Antibody Fv variants against an actinomycete AP2 domain-containing protein

The surface that this Fv covered on its target, an AP2 domain-containing protein from Actinomycetes, was a long helical face together with neighboring strand and loop residues. Along the helix, alanines and isoleucines lay among charged side chains.

Target sequence: MTTTKRPYRNVRRSHGGDRWEAIAPRNGTSHYIGTFDTPEEAKRASLIAQAEHLEAKAAAYRIEAEEIAR

Starting Fv: VH: EVKLQESGPSLVKPSQTLSLTCSVTGDSITNKIWSWIRQFPGNRLEYMGFVYDAGLSYYNPSLKSRISITRDTSKNQYYLDLNSVTTEDTAVYYCANEKRGYWGQGTTVTVSS VL: DIELTQSPATLSVTPGNSVSISCRASQSLDVSPKAHYLFWYQQKSHESPRLLIKYARLLESGIPSRFSGSGSGTDFTLSINSVETEDLAVYFCQQTYQRPRTFGGGTKLEIK

Modelled complex:
Amino acid sequence: MTTTKRPYRNVRRSHGGDRWEAIAPRNGTSHYIGTFDTPEEAKRASLIAQAEHLEAKAAAYRIEAEEIAR
Amino acid sequence: EVKLQESGPSLVKPSQTLSLTCSVTGDSITNKIWSWIRQFPGNRLEYMGFVYDAGLSYYNPSLKSRISITRDTSKNQYYLDLNSVTTEDTAVYYCANEKRGYWGQGTTVTVSS
Amino acid sequence: DIELTQSPATLSVTPGNSVSISCRASQSLDVSPKAHYLFWYQQKSHESPRLLIKYARLLESGIPSRFSGSGSGTDFTLSINSVETEDLAVYFCQQTYQRPRTFGGGTKLEIK
């Protein structure tokens, strides 16, 4: 394990310093996603969680549209 | 039409490794999360973990280092390995992308001497 | 882990009547006022679960309109208007707000 690279946004070194935590923003707050062996894995996990949050927000628009049509 | 099918042994002895395969047809497994979920006697469901592209995976802490979920894009398959099984691992095992409505048929695995 | 508590454990209903199934989460599942990280599944005997409702309120394609979801925060409801005999099943809620994803204990719907 070598960590000479700067960490990505939404990735931080774990409390013990040898692993990497992924976080994802949700409505202005950070949400813990998981802990991973490399910063690249943590970044990918964060991006996936962000995509999932966007899907949930898209669902909110569809729900609102359906309610208006009633 | 996306279809998922579990395969593997129906009987495993305690302390051994349970190995299952999920074969996916009708879509590529790339750029999607693919999960393993098990159902114990008495209906309780447990989310075990998932695999994604480039070796990214997530495992339920309750299973810790006993679990491995991997995939092979050339075969369009993903796999579950659960080490050191006990009778408490007796369950129906599903491969799934459950948030999108895709579930396999389930495969019953009994852990018994 | 986020715990999901379903009630009742068992329901018995005459066809044509309506039922409601409760799912209570140990913490909020909100994405927005209209969408929540809560999903509902139906499981008939000897079958895999079937997705009914996404994000607490969004009906999955192909699911009959007699099924609906409501609620927010920690309290969610699956409603079945005018129950049919084919609705005999166990119903599960699932949260995807926090990992691991977790399921409720299930509610068995019986038909009189």

All structures were predicted, and every gain, loss or lack of effect described here was estimated by computation rather than measured. Binder residues are marked heavy or light and numbered sequentially along each chain, not by an antibody scheme. Each variant was compared with the parent sequence, the best design up to that point.

Variant 1. The light chain took two CDR-L1 changes, V to L at position 31 and A to V at position 35. Light V31 had touched target A56 and made a backbone hydrogen bond to target N27, while light A35 lay against target A60. The calculation disfavored the pair. Leucine additionally reached target H53 and K57, and valine target A56, but light K34 left target A60 and light Y97 lost its backbone bond to target H31. The added bulk may have displaced neighboring contacts.

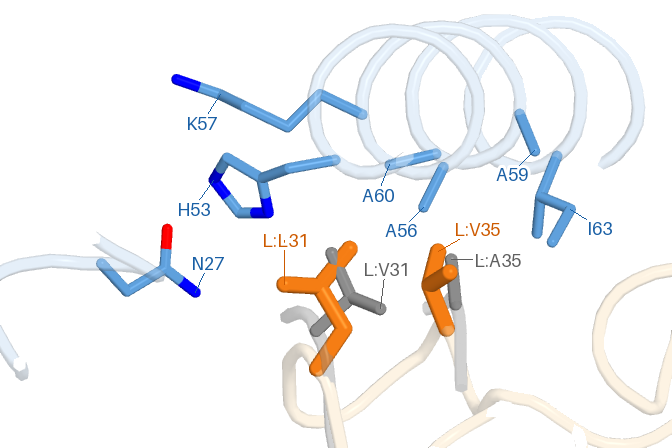
Light V31 to L and A35 to V, with old side chains gray, new ones orange, and target residues including N27, H53, A56 and A60 blue. Each close-up shows one of several predicted models, with close polar atoms joined by dashes; the description keeps to bonds found in a majority of the models.

Variant 2. In CDR-L2, the changes were Y to E at light position 55 and L to Y at light position 58. The tyrosine had covered target A56 and A59, and the leucine target A59, R62 and I63. By the model, this variant was far less likely to bind. No reliable placement emerged. A charge facing alanines and a large ring against the helix were both plausible causes.

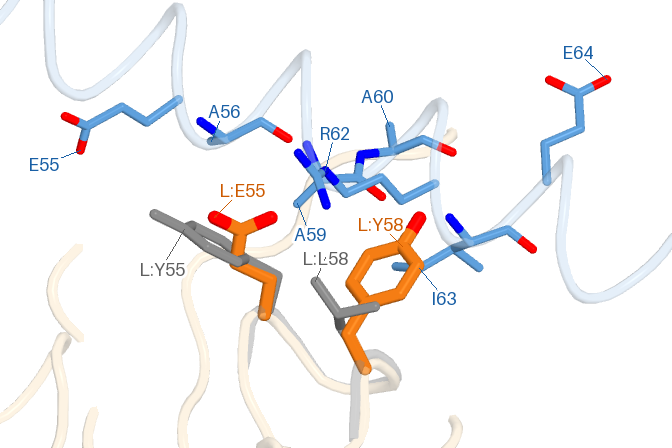
Light Y55 to E and L58 to Y, laid onto the parent's pose beside target A56, A59, R62 and I63.

Variant 3. I to V at heavy position 33 came with Y to D at light position 97. The CDR-H1 isoleucine had rested on target I48; the CDR-L3 tyrosine had lain against target H31, with backbone hydrogen bonds to it and target R26. The calculation was indifferent, so the parent sequence stayed. Valine only grazed the helix, while aspartate formed a salt bridge with target R26, perhaps offsetting the lost contacts.

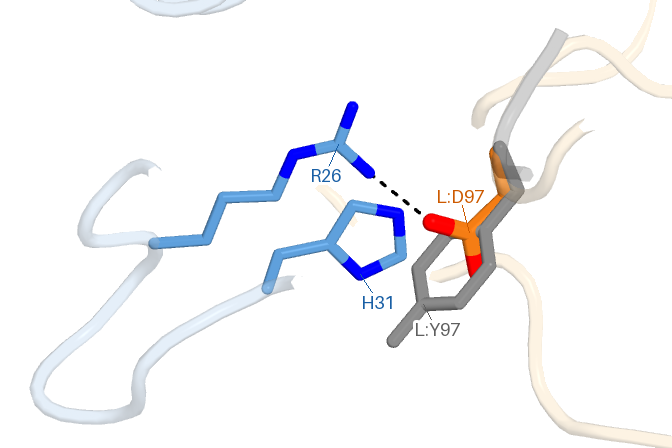
Light Y97 to D beside target R26 and H31.

Variant 4. The heavy chain received I to Y at position 33, which had touched target I48, and G to Q at position 55, a CDR-H2 site with no consistent partner. Predicted binding was about the same. Tyrosine covered target I48 and E52, and glutamine brushed target E41 and R44. Heavy D53 gained a salt bridge to target R44 while light R101 lost its own to target E52, suggesting an even trade.

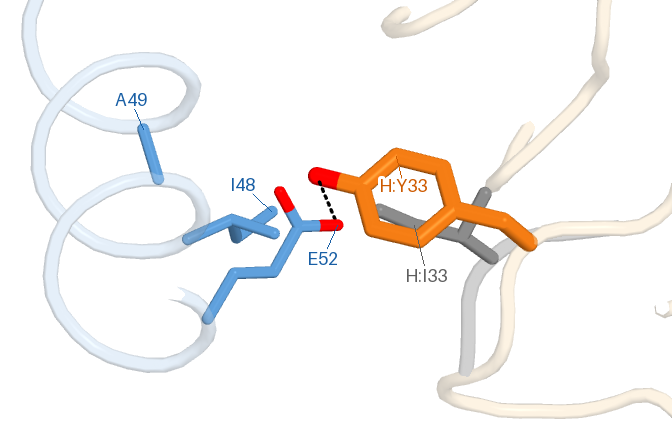
Heavy I33 to Y beside target I48, A49 and E52.

Variant 5. A to P at heavy position 54 accompanied L to G at light position 58. The alanine had only brushed target R44, whereas the leucine had contacted target A59, R62 and I63. The model rated the variant level with the parent sequence. Glycine gave up most of that packing, but salt bridges appeared from light K34 to target E64 and light R57 to target E67. Either these compensated or the leucine had contributed little.

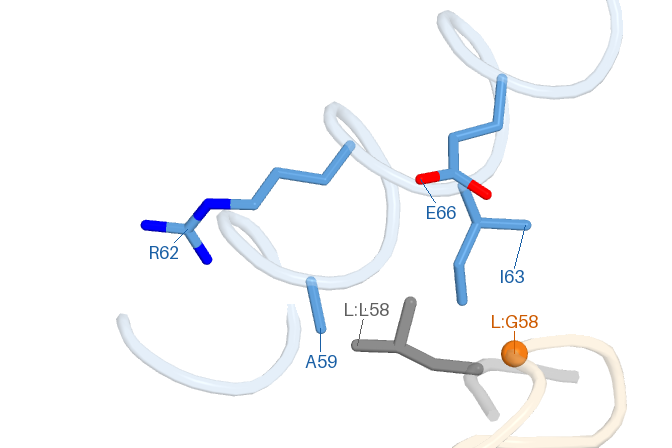
Light L58 to G near target A59, R62 and I63.

Variant 6. The light chain changes were A to R at position 35, formerly against target A60, and Y to M at position 97, formerly bonded to target R26 and H31. The calculation strongly disfavored them. The complex could not be modelled with confidence. Since variant 3 had tolerated losing the tyrosine, suspicion fell more on the long, charged arginine in an alanine's space.

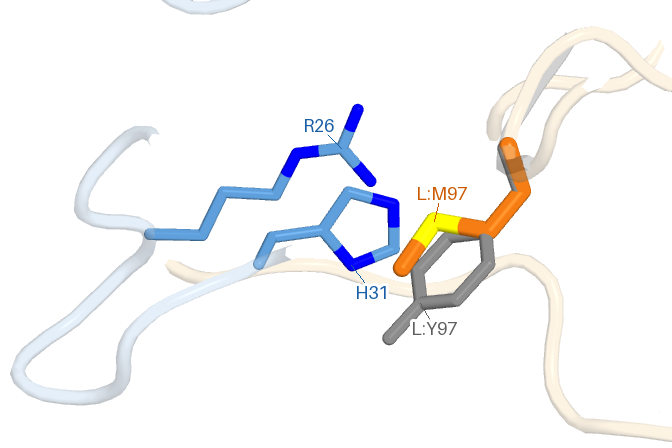
Light Y97 to M, laid onto the parent's pose beside target R26 and H31.

Variant 7. K to R at heavy position 99, in CDR-H3, was paired with Y to K at light position 37. The original lysine had grazed target E52; the tyrosine had contacted target R26 and A56 and hydrogen-bonded to target H53. Binding became less likely, by the model. Although arginine formed a salt bridge with target E55, the new lysine lacked the hydrogen bond and put a positive charge near target R26, which probably outweighed that gain.

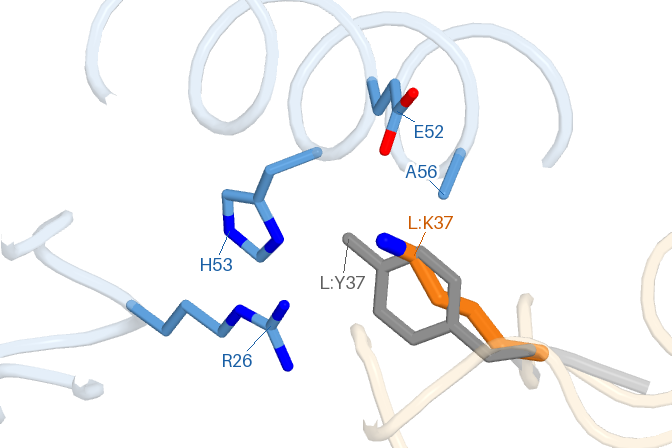
Light Y37 to K among target R26, E52, H53 and A56.

Variant 8. This variant combined Y to L at heavy position 52 with V to T at light position 31. The CDR-H2 tyrosine had leaned on target I48, and the valine had met target N27 and A56. The model judged it much less likely to bind. With no dependable structure, the cause stayed uncertain, but removing a ring and introducing a hydroxyl could each have weakened nonpolar packing.

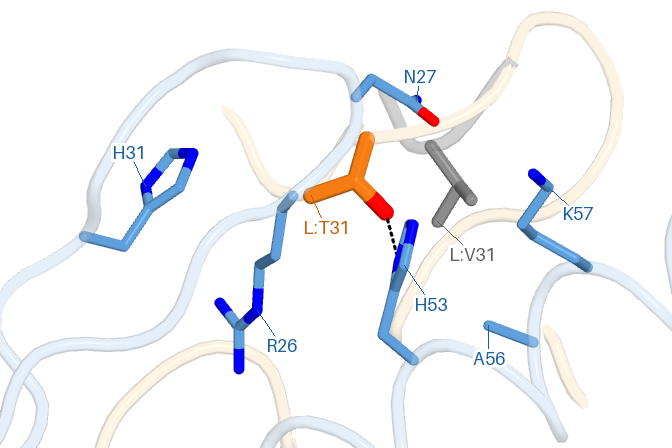
Light V31 to T near target N27, H53, A56 and K57.

Variant 9. G to F at heavy position 55, which lacked a stable contact, joined A to V at light position 35, which faced target A60. The pair was disfavored by the calculation. Phenylalanine skimmed target E41 and R44, and valine spread across target A56, A59 and A60. As in variant 1, light K34 came away from target A60, again suggesting crowding by the valine.

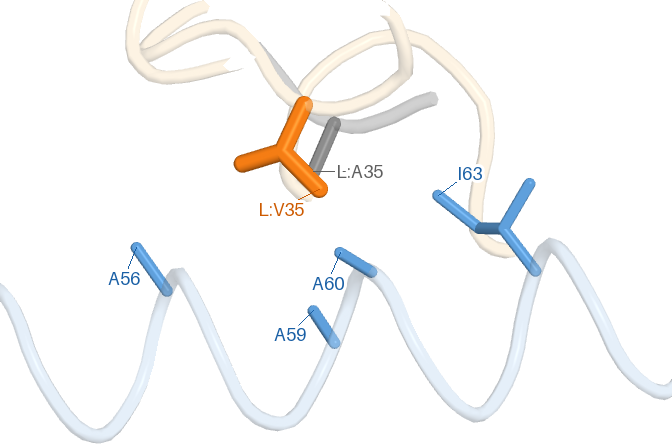
Light A35 to V beside target A56, A59, A60 and I63.

Variant 10. The changes were Y to A at heavy position 52 and A to F at light position 35, whose original residues had touched target I48 and A60, respectively. The modelled likelihood of binding fell sharply. No trustworthy arrangement was found. Losing the tyrosine echoed variant 8, and enlarging the alanine echoed variants 1, 6 and 9, so either could have been responsible.

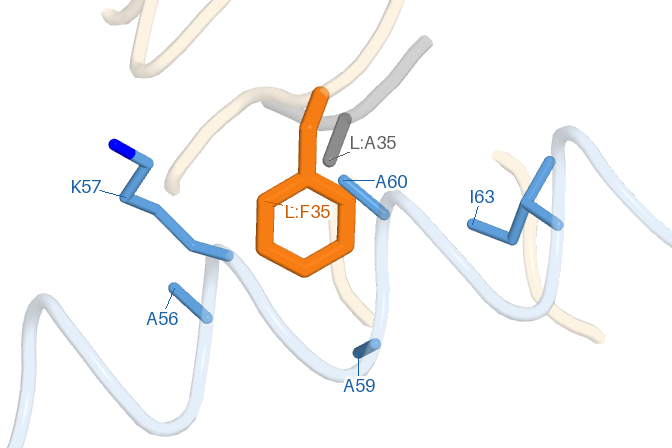
Light A35 to F near target A56, A59 and A60.

Variant 11. The heavy chain took S to N at position 57 and K to L at position 99. Serine had made only marginal contact with target F36, as had lysine with target E52. This variant was less likely to bind, by the model. Neither replacement held a contact. Removing a positive charge near target E52 might have mattered, but the contacts offered no clear explanation.

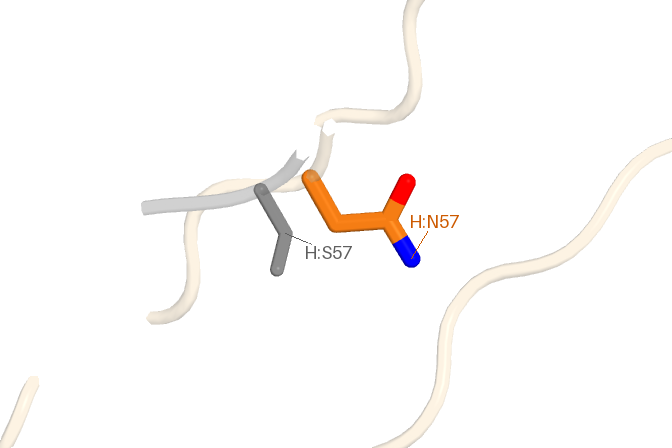
Heavy S57 to N, with no target residue near enough to draw.

Variant 12. G to R at heavy position 55 was combined with K to Y at light position 34. Glycine had no regular partner, while the CDR-L1 lysine had touched target A60 and formed a salt bridge with target E67. The calculation favored this variant, which became the parent sequence. Tyrosine lay along target A60, I63, E64 and E67; arginine only skimmed target E41 and R44. Heavy D53 gained a salt bridge to target R44, but that had also appeared without overall benefit in variants 4, 7 and 9. A broad ring covering successive helical turns was thus the likelier explanation, though it was never tested alone.

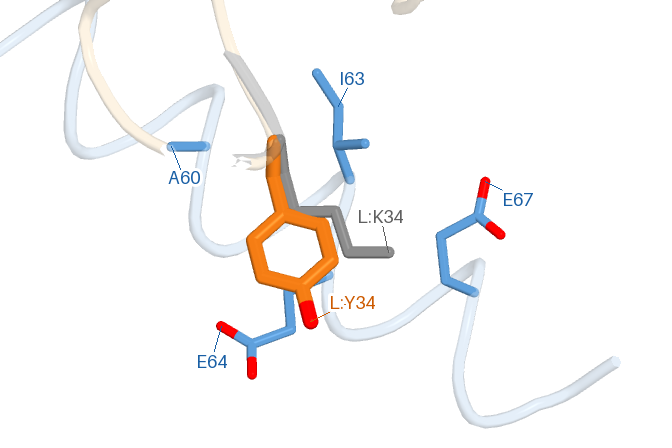
Light K34 to Y beside target A60, I63, E64 and E67.

Variant 13. I to V at heavy position 33 came with R to Y at light position 99, in CDR-L3. In this parent sequence the isoleucine only grazed target I48 and E52, and the arginine target I33. By the model, the variant was far more likely to bind, and both changes were carried forward. Tyrosine rested against target I33, and their backbones shared a hydrogen bond. Heavy F50 and Y58 gained contact with target F36, while heavy L56 shifted from target A45 and I48 toward E41. Closer engagement of the target's strands probably explained the gain. The valine's earlier appearance in neutral variant 3 pointed toward the tyrosine without isolating it.

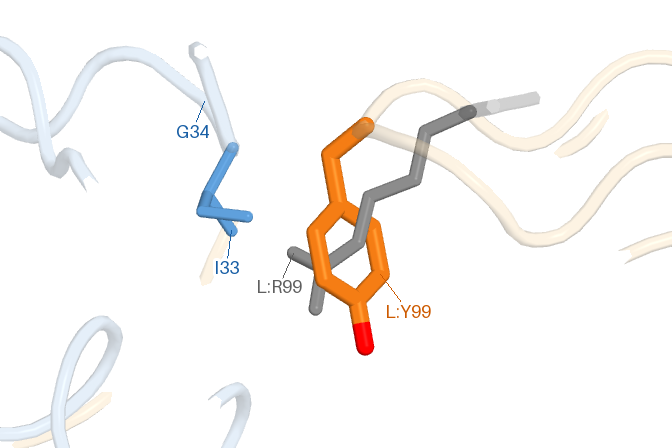
Light R99 to Y beside target I33 and G34.

Variant 14. The heavy chain changes were S to A at position 57 and R to K at position 100. Serine by now had a backbone hydrogen bond to target E41, and arginine no longer held its initial salt bridge to target E55. The calculation showed no clear preference, and the parent sequence was kept. Alanine merely brushed target F36 and E41, and lysine found no partner, suggesting that the hydrogen bond was dispensable.

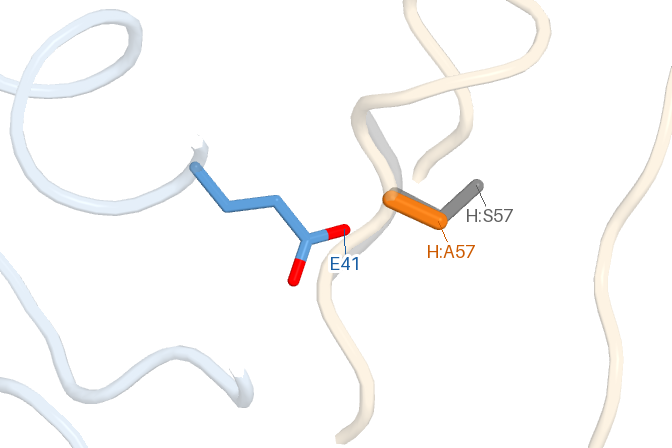
Heavy S57 to A beside target E41.

Variant 15. A to S at heavy position 54, then without a lasting contact, accompanied S to A at heavy position 57, which had bonded to target E41. Binding was about as likely as before, by the model, and neither change was retained. The new serine engaged nothing, the hydrogen bond disappeared again, and heavy R55 approached the like-charged target R44. Both sites appeared tolerant of these small side chains.

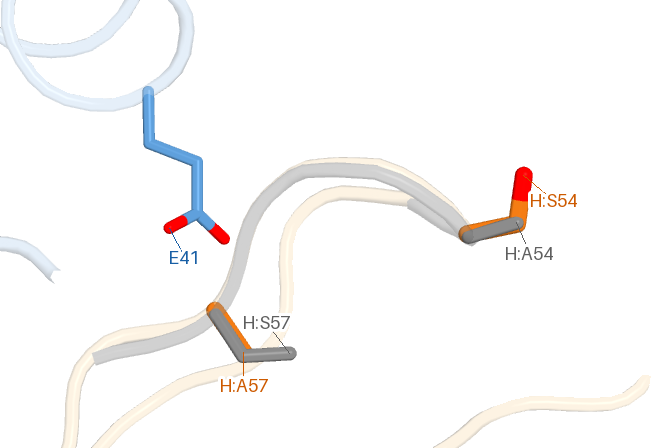
Heavy S57 to A and A54 to S, shown with target E41.

Variant 16. L to P at heavy position 56 was paired with L to F at light position 58. The heavy leucine had contacted target F36, E41 and R44, and the light leucine target A59 and I63. The variant was heavily disfavored by the calculation. Proline kept only target E41, while phenylalanine touched target A60 and I63. Light Y34 lost target I63, and light V31 lost its bond to target N27. Proline may have stripped useful packing from CDR-H2, and the ring may have disturbed CDR-L1.

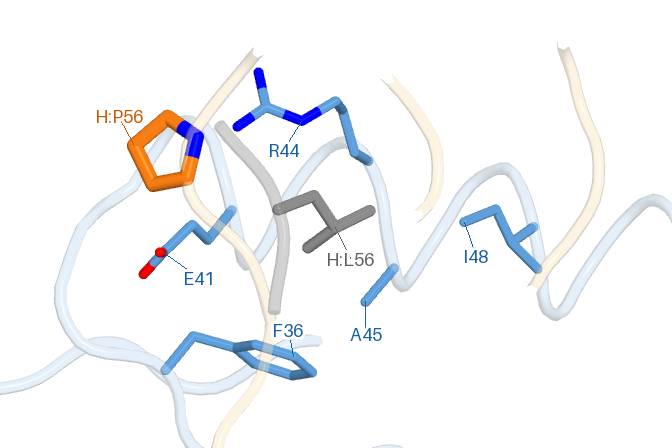
Heavy L56 to P among target F36, E41, R44, A45 and I48.

The best design was variant 13, far more likely to bind than the start, by the model. It carried I to V at position 33 and G to R at position 55 in the heavy chain, and K to Y at position 34 and R to Y at position 99 in the light chain.

Final Fv: VH: EVKLQESGPSLVKPSQTLSLTCSVTGDSITNKVWSWIRQFPGNRLEYMGFVYDARLSYYNPSLKSRISITRDTSKNQYYLDLNSVTTEDTAVYYCANEKRGYWGQGTTVTVSS VL: DIELTQSPATLSVTPGNSVSISCRASQSLDVSPYAHYLFWYQQKSHESPRLLIKYARLLESGIPSRFSGSGSGTDFTLSINSVETEDLAVYFCQQTYQYPRTFGGGTKLEIK

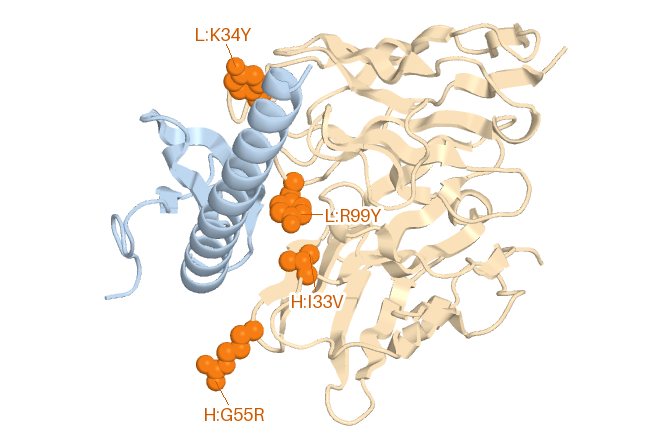
The whole final complex, with the target pale blue, the binder pale orange and side chains that differ from the start as orange spheres.

Against this target, the predictions favored aromatic and nonpolar coverage of both helix and strands, although paired changes left individual contributions inferred. On the helix, that meant tyrosines at light 34 over target A60 to E67, light 37 at target H53 and A56, light 55 over target A56 and A59, and heavy 52 on target I48. On the strands, it meant tyrosine at light 99 against target I33, with heavy F50, L56 and Y58 around target F36. Compact residues, valine at light 31 and alanine at light 35, suited the close approach to the helix. Salt bridges from heavy D53 to target R44 and heavy K99 to target E52 accompanied this packing.

The predictions allowed more freedom at heavy 33, 54 and 55, and tolerated alanine at heavy 57, glycine at light 58 and aspartate at light 97. They argued against enlarging light A35, replacing heavy Y52, putting lysine at light 37 or glutamate at light 55, adding a ring at light 58, or introducing proline at heavy 56.